Fitting a minibinder to bacterial DinB

How can a small helical protein grip a surface that is at once charged, polar and oily? This site on the bacterial damage-inducible protein DinB combines loops rich in lysine and arginine, a cluster of histidines, and several aromatic rings. Burying a polar group costs it its water, so each part of the site must be offered something in return.

The target sequence: MKEQILETWYINNRVNLMLLDAISDKGFECTLSKRGGRNVALQFAHMHLVRLYRIENYAKDLVKDQTRIDKEKKVTRDLLKKCLNESADAMAEFIGSGIDNEGKIKGFKRGVIPMLGYLISHEAHHRGSILLTLKTCGHPMPKEVRYGIWEWNRI

The starting binder, 68 residues long: DEADDLLSELNHRADIADDHGDDNELAEEAGRILRRVIKDLVEDDSERGIRRARRDARRAMRLFRSAD

Here is the predicted structure of the unmutated complex.
Amino acid sequence: MKEQILETWYINNRVNLMLLDAISDKGFECTLSKRGGRNVALQFAHMHLVRLYRIENYAKDLVKDQTRIDKEKKVTRDLLKKCLNESADAMAEFIGSGIDNEGKIKGFKRGVIPMLGYLISHEAHHRGSILLTLKTCGHPMPKEVRYGIWEWNRI
Amino acid sequence: DEADDLLSELNHRADIADDHGDDNELAEEAGRILRRVIKDLVEDDSERGIRRARRDARRAMRLFRSAD
Repeated sequence: MKEQILETWYINNRVNLMLLDAISDKGFECTLSKRGGRNVALQFAHMHLVRLYRIENYAKDLVKDQTRIDKEKKVTRDLLKKCLNESADAMAEFIGSGIDNEGKIKGFKRGVIPMLGYLISHEAHHRGSILLTLKTCGHPMPKEVRYGIWEWNRI
Repeated sequence: DEADDLLSELNHRADIADDHGDDNELAEEAGRILRRVIKDLVEDDSERGIRRARRDARRAMRLFRSAD
């Protein structure tokens, strides 16, 4: 059970990595925001930061050495991959601690399984926005990527 | 306990404010306040700490609502 739960989290992270590998440099700069909101790169950066925010007050040692993304500087594919892999590992440890504590986890009243669903849903929400942004800006993801991120038996 | 329940609620409110803050300066500010409230409550979960957290969270939510 614990292994499947942690695998579920890591599959979700690999979906992000598949998108990161496929998005062009121009794709990363795309945005539908009118007032300096997040472009595609910053939406991925936001996912990383939300992971850290969920952990930092309850298990600060897991996130004390995490890379913090400066939104005022260029956010590259390689930086995003590094950050998401680092925070994925920290989150897996945090989730694992909740599983080992009878499913209870600080900061989320309903417990670790609902928290996992919440985190995946949040990142999927942003992936939906990213894919729509890319399509609207003329940089749509190819079919093999759009279909591939659904193939959780292979990811 | 009351502090754990409040922390769970504050985390959700901060997430909402952070997501809305990408194109709204008032929502971004509300998010910063809520993150500080969470940190302070973790460090002081006494009755006084809880009351302070509730007061400061209400202020942050008023700011967030004004972003509408």

All structures here are computed, and every effect on binding is judged from those models, with nothing measured.

At the start, the binder's first helix runs from target Lys106 and Lys109, past Tyr118, to His46 and His122. The following loop meets target Gly37 and Arg38, and the second helix touches target Tyr53, Asn57, Tyr58 and Lys71. Each design makes a pair of edits to the baseline, the best binder so far, and edited residues always belong to the binder.

Do Ser8→Phe and Glu28→Lys improve recognition of the target? Prediction: no, recognition worsens. In the first helix, Phe8 lies against target Gly107, Phe108 and Lys109, but cannot make the serine's hydrogen bond to the Lys109 backbone. In the second, Lys28 abandons a salt bridge with target Lys71 for contacts with Gly36 and Arg38. The new contacts may not repay the polar ones lost.

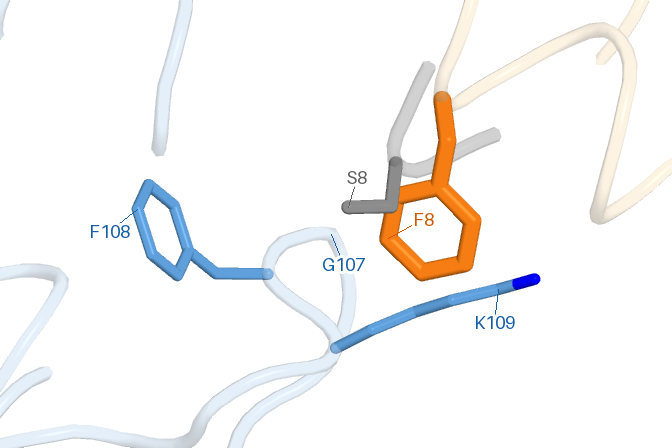
Ser8→Phe beside target Gly107, Phe108 and Lys109, with the old side chain gray, the new one orange and target residues blue. These views use one predicted model apiece and draw its polar contacts as dashes; the text follows the consensus of the predictions, so the two can differ.

Is binding increased, decreased or unchanged by Asp4→Glu and Arg35→Asp? Prediction: decreased, and the model cannot place the binder reliably. In the baseline, Asp4 pairs with target Lys106, and binder Arg35 rests on target Tyr53. Aspartate lacks arginine's reach and its affinity for aromatic faces, but without a trustworthy structure the cause stays open.

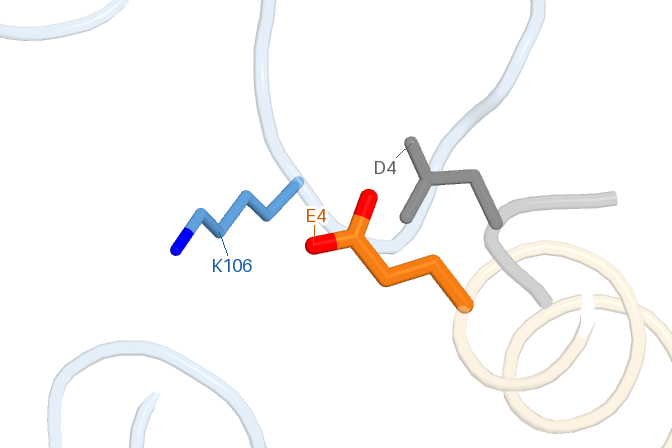
Asp4→Glu with target Lys106.

Do Asp15→Leu and Ile38→Val leave binding unchanged? Prediction: yes, roughly, so the baseline stays. Midway along the first helix, Asp15 forms a salt bridge with target Arg54 and a hydrogen bond with Tyr118; leucine instead touches Val50 and Tyr53. The shorter Val38 nearly loses target Asn57. Nonpolar contact seems a workable substitute for charge at position 15.

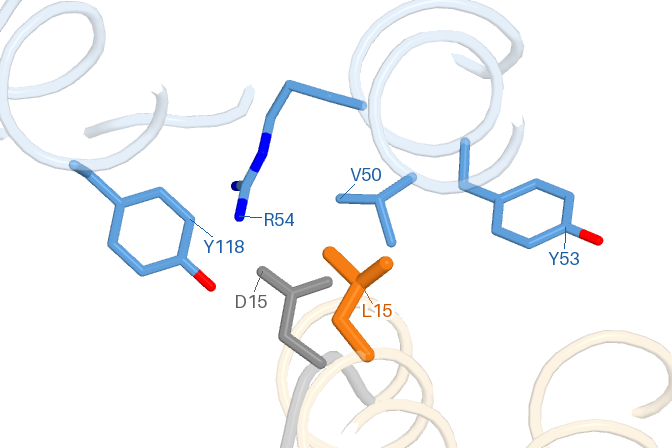
Asp15→Leu among target Val50, Tyr53, Arg54 and Tyr118.

Is the target better recognized with Asp22→Glu and Glu28→His? Prediction: no, recognition is poorer. In the loop, Glu22 preserves the aspartate's contacts with target Gly37 and Arg38, salt bridge included. His28 loses the bridge to target Lys71 and finds no lasting partner, which makes it the likelier cause.

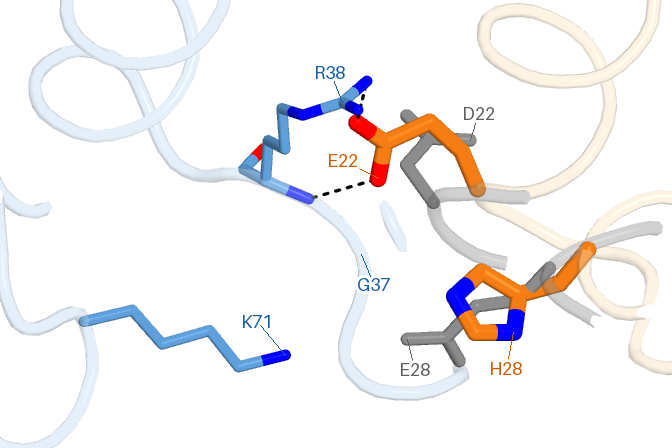
Asp22→Glu and Glu28→His with target Gly37, Arg38 and Lys71.

How should we classify binding after Leu7→Asn and Glu28→Gln: increased, decreased or unchanged? Prediction: essentially unchanged, and neither edit is kept. Leu7 only grazes target Tyr58, whereas Asn7 hydrogen-bonds to it. Gln28 leaves target Lys71 to rest on Arg38. The Lys71 salt bridge can apparently be spared when other contacts compensate.

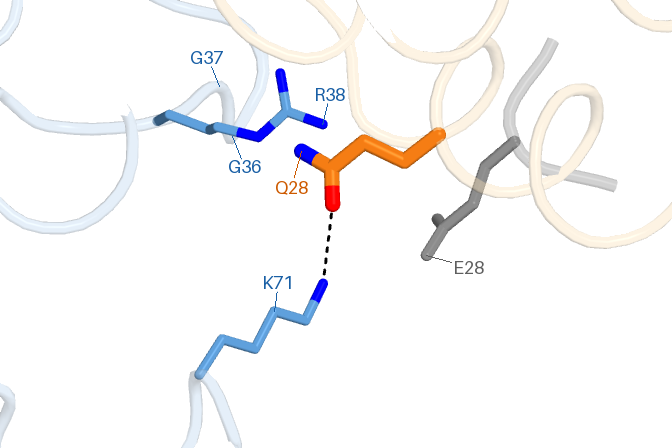
Glu28→Gln near target Gly36, Gly37, Arg38 and Lys71.

Does binding stay the same with Leu7→Ala and His12→Met? Prediction: no, it goes up, and this becomes the baseline. Leu7's faint touch on target Tyr58 and His12's contact with Tyr118 both vanish, and neither replacement has a steady partner. Elsewhere, binder Asp18 reaches target His46, and Gly21 and Asp22 bond to the Arg38 backbone, while contacts with Lys106 and Lys109 loosen. Similar shifts occur in designs with no predicted gain, so the contacts leave this one unexplained.

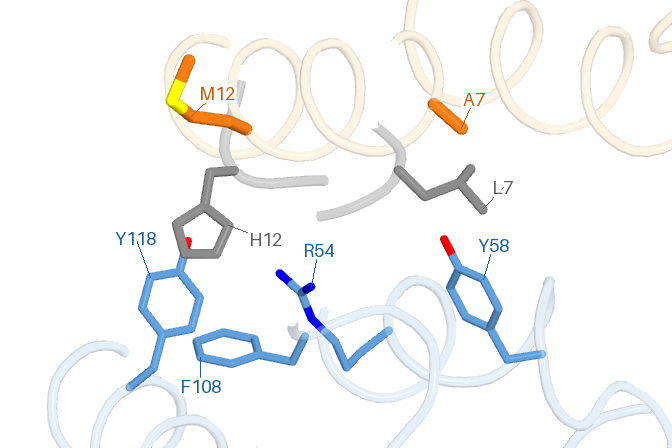
His12→Met and Leu7→Ala with target Arg54, Tyr58, Phe108 and Tyr118.

Do Asp5→Gln and Glu25→Ala improve recognition? Prediction: no, it worsens. Asp5 now only brushes target Lys109, and Gln5 has no stable contact. Early in the second helix, Ala25 keeps the glutamate's backbone bond to target Arg35 and its contact with Gly36. So little changes that the contacts offer no clear reason, though removing acids may weaken attraction to these basic loops.

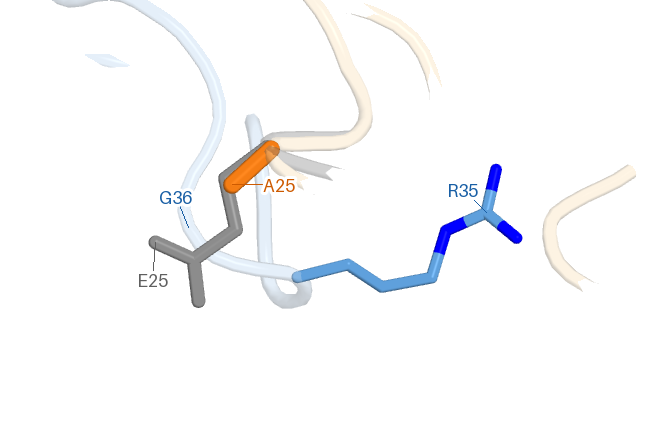
Glu25→Ala beside target Arg35 and Gly36.

Do Asp5→Asn and Asp23→Gln increase binding, decrease it or leave it unchanged? Prediction: they decrease it. Asn5 stays as marginal at target Lys109 as the aspartate. In the loop, Asp23 has a backbone hydrogen bond to target Ser33 and a salt bridge with target Arg35, whereas neutral Gln23 merely skims Ser33 and Gly37. Binder Asp18 and Asp19 lose polar contacts too, suggesting that Asp23 helps seat the whole stretch.

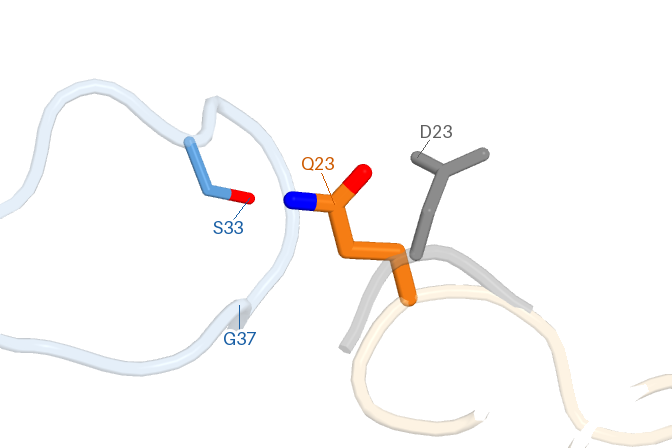
Asp23→Gln with target Ser33 and Gly37, the old binder overlaid on the new pose.

Is binding unaffected by Asp19→His and Glu25→Asp? Prediction: no, it falls sharply. Near the end of the first helix, Asp19 hydrogen-bonds to target His126; His19 turns to His125 instead. Asp25 trades the backbone bond with target Arg35 for a bond to the Gly37 backbone, and binder Asp23 loses its salt bridge. A compact carboxylate may suit the histidine cluster better than another ring, although either edit could unsettle the loop.

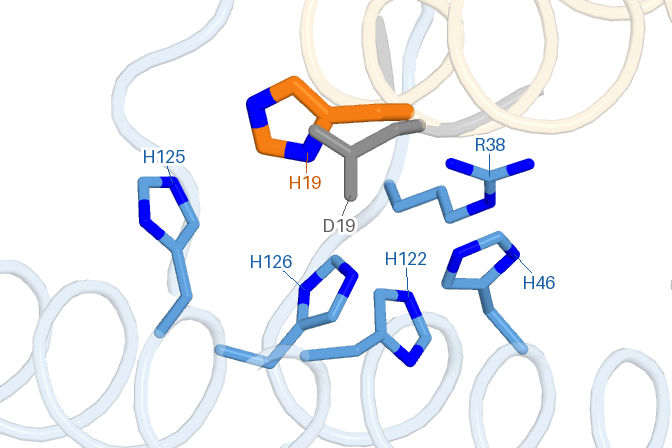
Asp19→His among target Arg38, His46, His122, His125 and His126.

Does the binder recognize its target better with Asp22→Trp and Arg32→Asp? Prediction: no, less well. In the second helix, Asp32 turns a like-charge encounter with target Lys71 into a salt bridge. But Trp22 gives up the aspartate's contacts with target Arg38, Gln43 and His126, and lies on Leu32 instead. Dismantling that polar network probably outweighs the repaired charge.

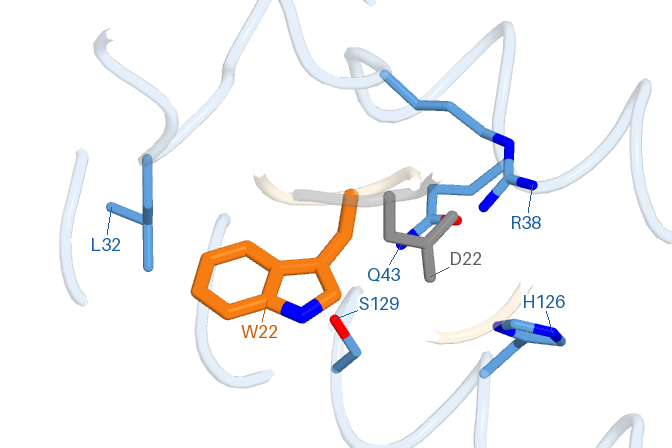
Asp22→Trp with target Leu32, Arg38, Gln43, His126 and Ser129.

With Asn24→Gln and Arg35→Gln, is binding increased, decreased or unchanged? Prediction: greatly decreased, with no dependable placement of the binder. In the baseline, the loop's Asn24 leans on target Arg35, while the binder's own Arg35 lies on target Tyr53. Both replacements of that binder arginine accompany an uncertain structure, which hints at its importance, though it never changes alone.

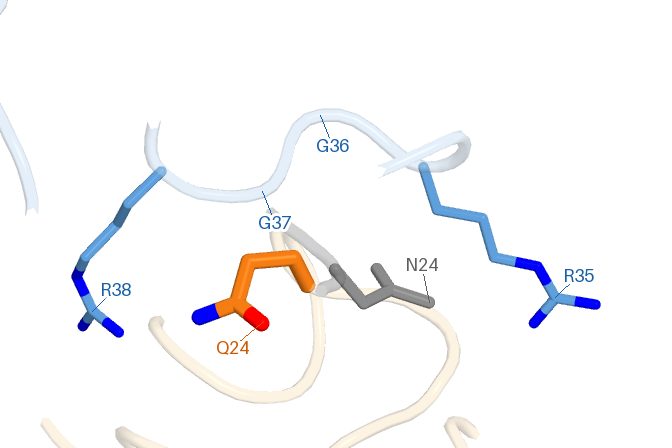
Asn24→Gln near target Arg35, Gly36, Gly37 and Arg38.

Do Asn11→Phe and Asp15→Val leave binding as it is? Prediction: no, it goes up, and both edits join the baseline. Asn11 hardly reaches target Tyr58, but Phe11 nestles among Tyr53, Arg54, Phe108 and Tyr118. One helical turn along, Val15 replaces the aspartate's polar bonds with nonpolar contact on target Tyr118. Binder Asp4 and Ser8 also gain bonds to the target backbone at Gly107 and Lys109. The pair plausibly forms one hydrophobic patch that shields the target's rings from water, so the credit is shared.

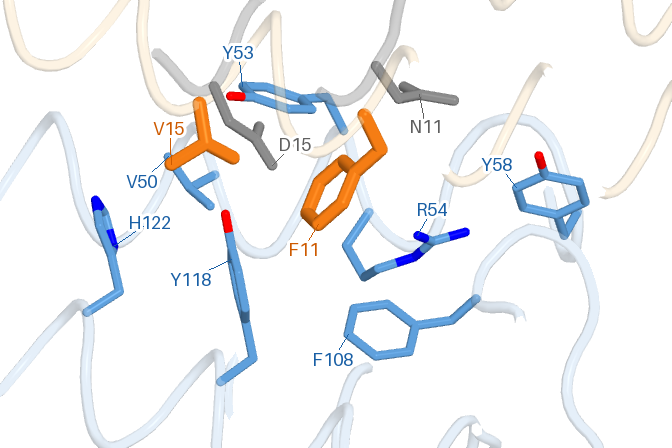
Asn11→Phe and Asp15→Val amid target Val50, Tyr53, Arg54, Tyr58, Phe108, Tyr118 and His122.

Do Ala67→Ser and Asp68→Gln bring better recognition? Prediction: yes, recognition improves, and the baseline takes both. These residues sit at the end of the third helix and the tip of the chain, with no steady target contact before or after. The interface does not explain the result; an indirect effect on charge or folding is only a guess.

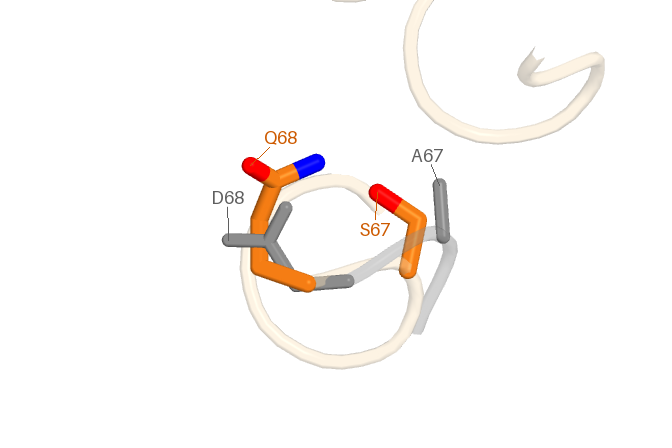
Ala67→Ser and Asp68→Gln, with no target residue near enough to draw.

Is binding increased, decreased or unchanged by Ala7→Tyr and Val42→Thr? Prediction: greatly decreased. Ala7 scarcely meets target Tyr58 and Gly107, while Tyr7 presses on Tyr58. In the second helix, Thr42 exchanges valine's packing on target Asn57 and Tyr58 for a hydrogen bond to Asn57. Binder Asp5 and Ser8 lose packing on the Lys109 loop, as though the added bulk levers the first helix aside.

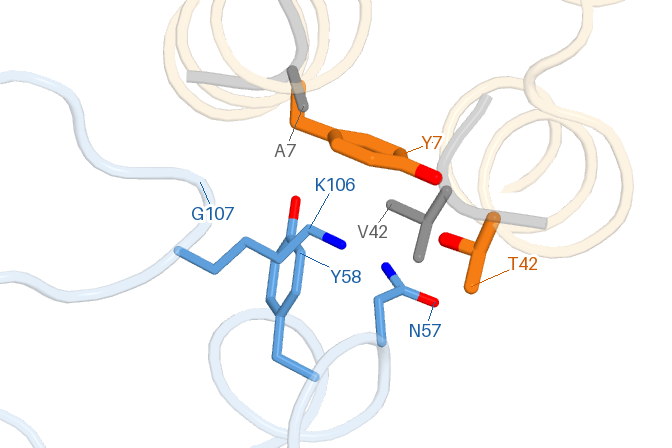
Val42→Thr and Ala7→Tyr with target Asn57, Tyr58, Lys106 and Gly107.

Does binding hold steady with Ala7→Ile and Ile38→Met? Prediction: no, it drops steeply. Ile7 also rests against target Tyr58, and Met38 reaches Tyr53 where isoleucine only skirts Asn57 and Tyr58. Meanwhile, binder Asp4 and Asp5 lose contacts with target Lys106, Gly107 and Lys109. Again a larger residue 7 coincides with a loosened helix end, suggesting that this baseline has little room there.

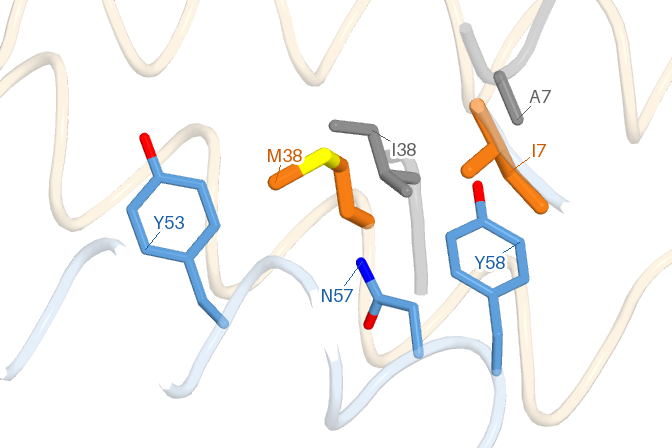
Ala7→Ile and Ile38→Met near target Tyr53, Asn57 and Tyr58.

Is recognition improved by Asp5→Leu and Met12→Asp? Prediction: no, it becomes much worse. In this baseline, Asp5 lies against target Lys109, and Met12 covers target Phe108 and Tyr118. Leu5 keeps only a trace of contact, Asp12 has no lasting partner, and binder Ser8 loses its packing as well. A carboxylate is probably a poor substitute for flexible, nonpolar methionine beside these rings.

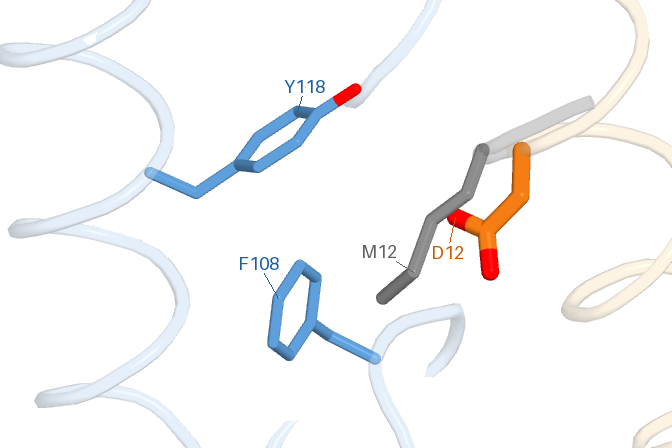
Met12→Asp beside target Phe108 and Tyr118.

Where do Asp4→Lys and Asp19→Leu leave binding: increased, decreased or unchanged? Prediction: greatly decreased, and the modelled arrangement is unreliable. In the baseline, Asp4 touches target Lys106 and bonds to the Gly107 backbone, while Asp19 bonds to His46, His122 and His126. Lysine would bring like charges together and leucine's side chain cannot hydrogen-bond, so either edit could be responsible.

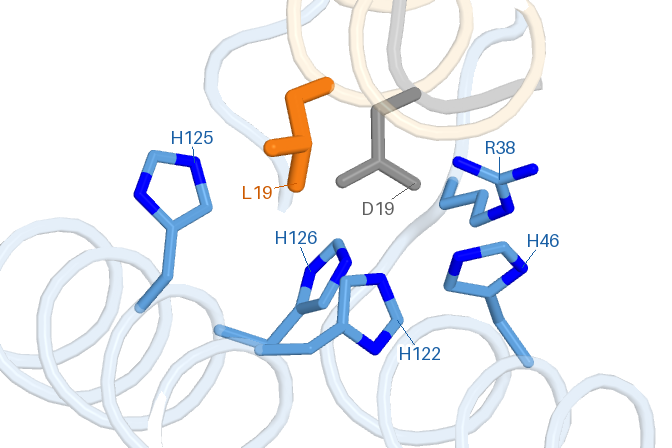
Asp19→Leu with target Arg38, His46, His122, His125 and His126, the variant overlaid on the baseline pose.

Do Ser8→Thr and Asp23→Leu leave binding unchanged? Prediction: no, it falls a long way, and the binder's position is in doubt. Baseline Ser8 fits against target Phe108 and Lys109, bonding to the latter's backbone, and Asp23 bonds to target Ser33 and the Gly37 backbone. Threonine's extra methyl might crowd the first spot, while leucine removes the polar group from the second.

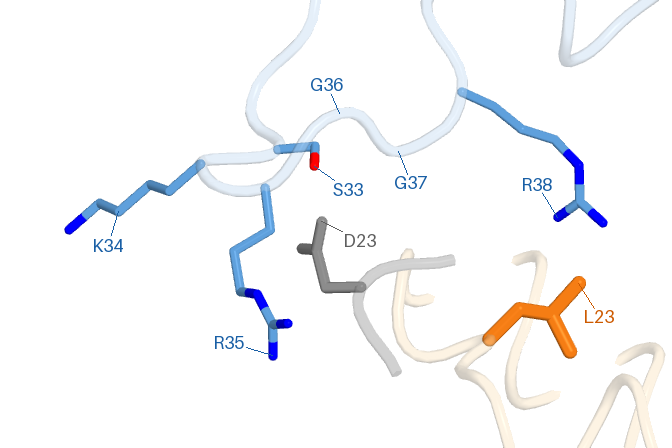
Asp23→Leu along the target loop from Ser33 to Arg38, the variant overlaid on the baseline pose.

Do Asp4→Glu and Phe11→Tyr improve recognition of the target? Prediction: no, it worsens greatly. The longer Glu4 loses target Lys106 and Gly107. Of the phenylalanine's partners, Tyr11 keeps only target Arg54, and binder Val15 slips off Tyr118. The added hydroxyl may be hard to accommodate among the rings, though the edit at position 4 could matter as much.

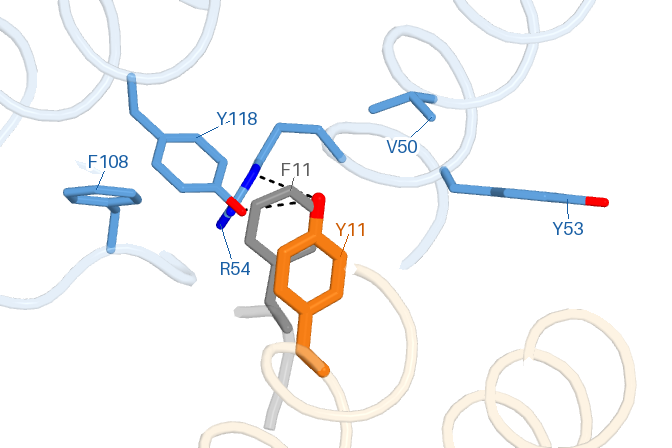
Phe11→Tyr among target Val50, Tyr53, Arg54, Phe108 and Tyr118.

The best design overall carries Leu7→Ala, Asn11→Phe, His12→Met, Asp15→Val, Ala67→Ser and Asp68→Gln. It is predicted to bind far better than the starting binder, with a confidently modelled interface.

Its sequence: DEADDLASELFMRAVIADDHGDDNELAEEAGRILRRVIKDLVEDDSERGIRRARRDARRAMRLFRSSQ

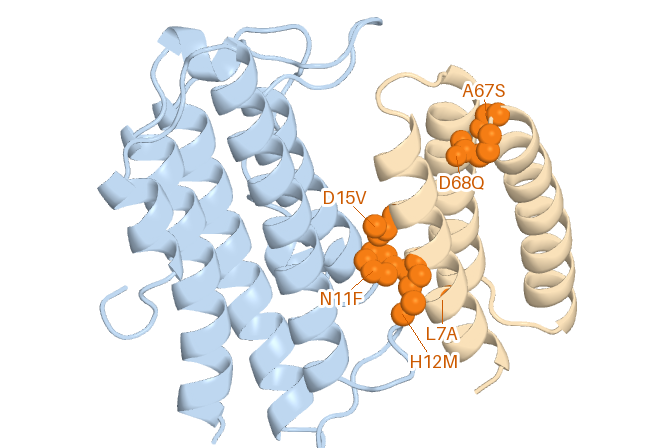
The whole final complex, with the target pale blue, the binder pale orange and side chains that differ from the start as orange spheres.

What, then, does this target want? Since edits come in pairs, each preference is an inference. At the center, the predictions favor a nonpolar patch: binder Phe11 among target Tyr53, Arg54, Phe108 and Tyr118, with Met12 and Val15 alongside. They favor a small residue at binder position 7, and nearby they keep Asp4, Asp5 and Ser8 against the target loop from Lys106 to Lys109.

At the other end, they favor short acids: binder Asp19 for target His46, His122 and His126, and binder Asp18, Asp22 and Asp23 along the target loop from Ser33 to Arg38. On the second helix, binder Arg35 on target Tyr53 and Val42 on Asn57 and Tyr58 look worth keeping, while Glu28's salt bridge with Lys71 seems useful but replaceable.

The predictions argue against bulk at binder positions 7 and 8, a hydroxyl on the ring at 11, an acid at 12, and longer or nonpolar substitutes for the aspartates that meet the target's loops and histidines. They favor nonpolar side chains where the target is aromatic, and compact polar ones where it offers hydrogen bonds.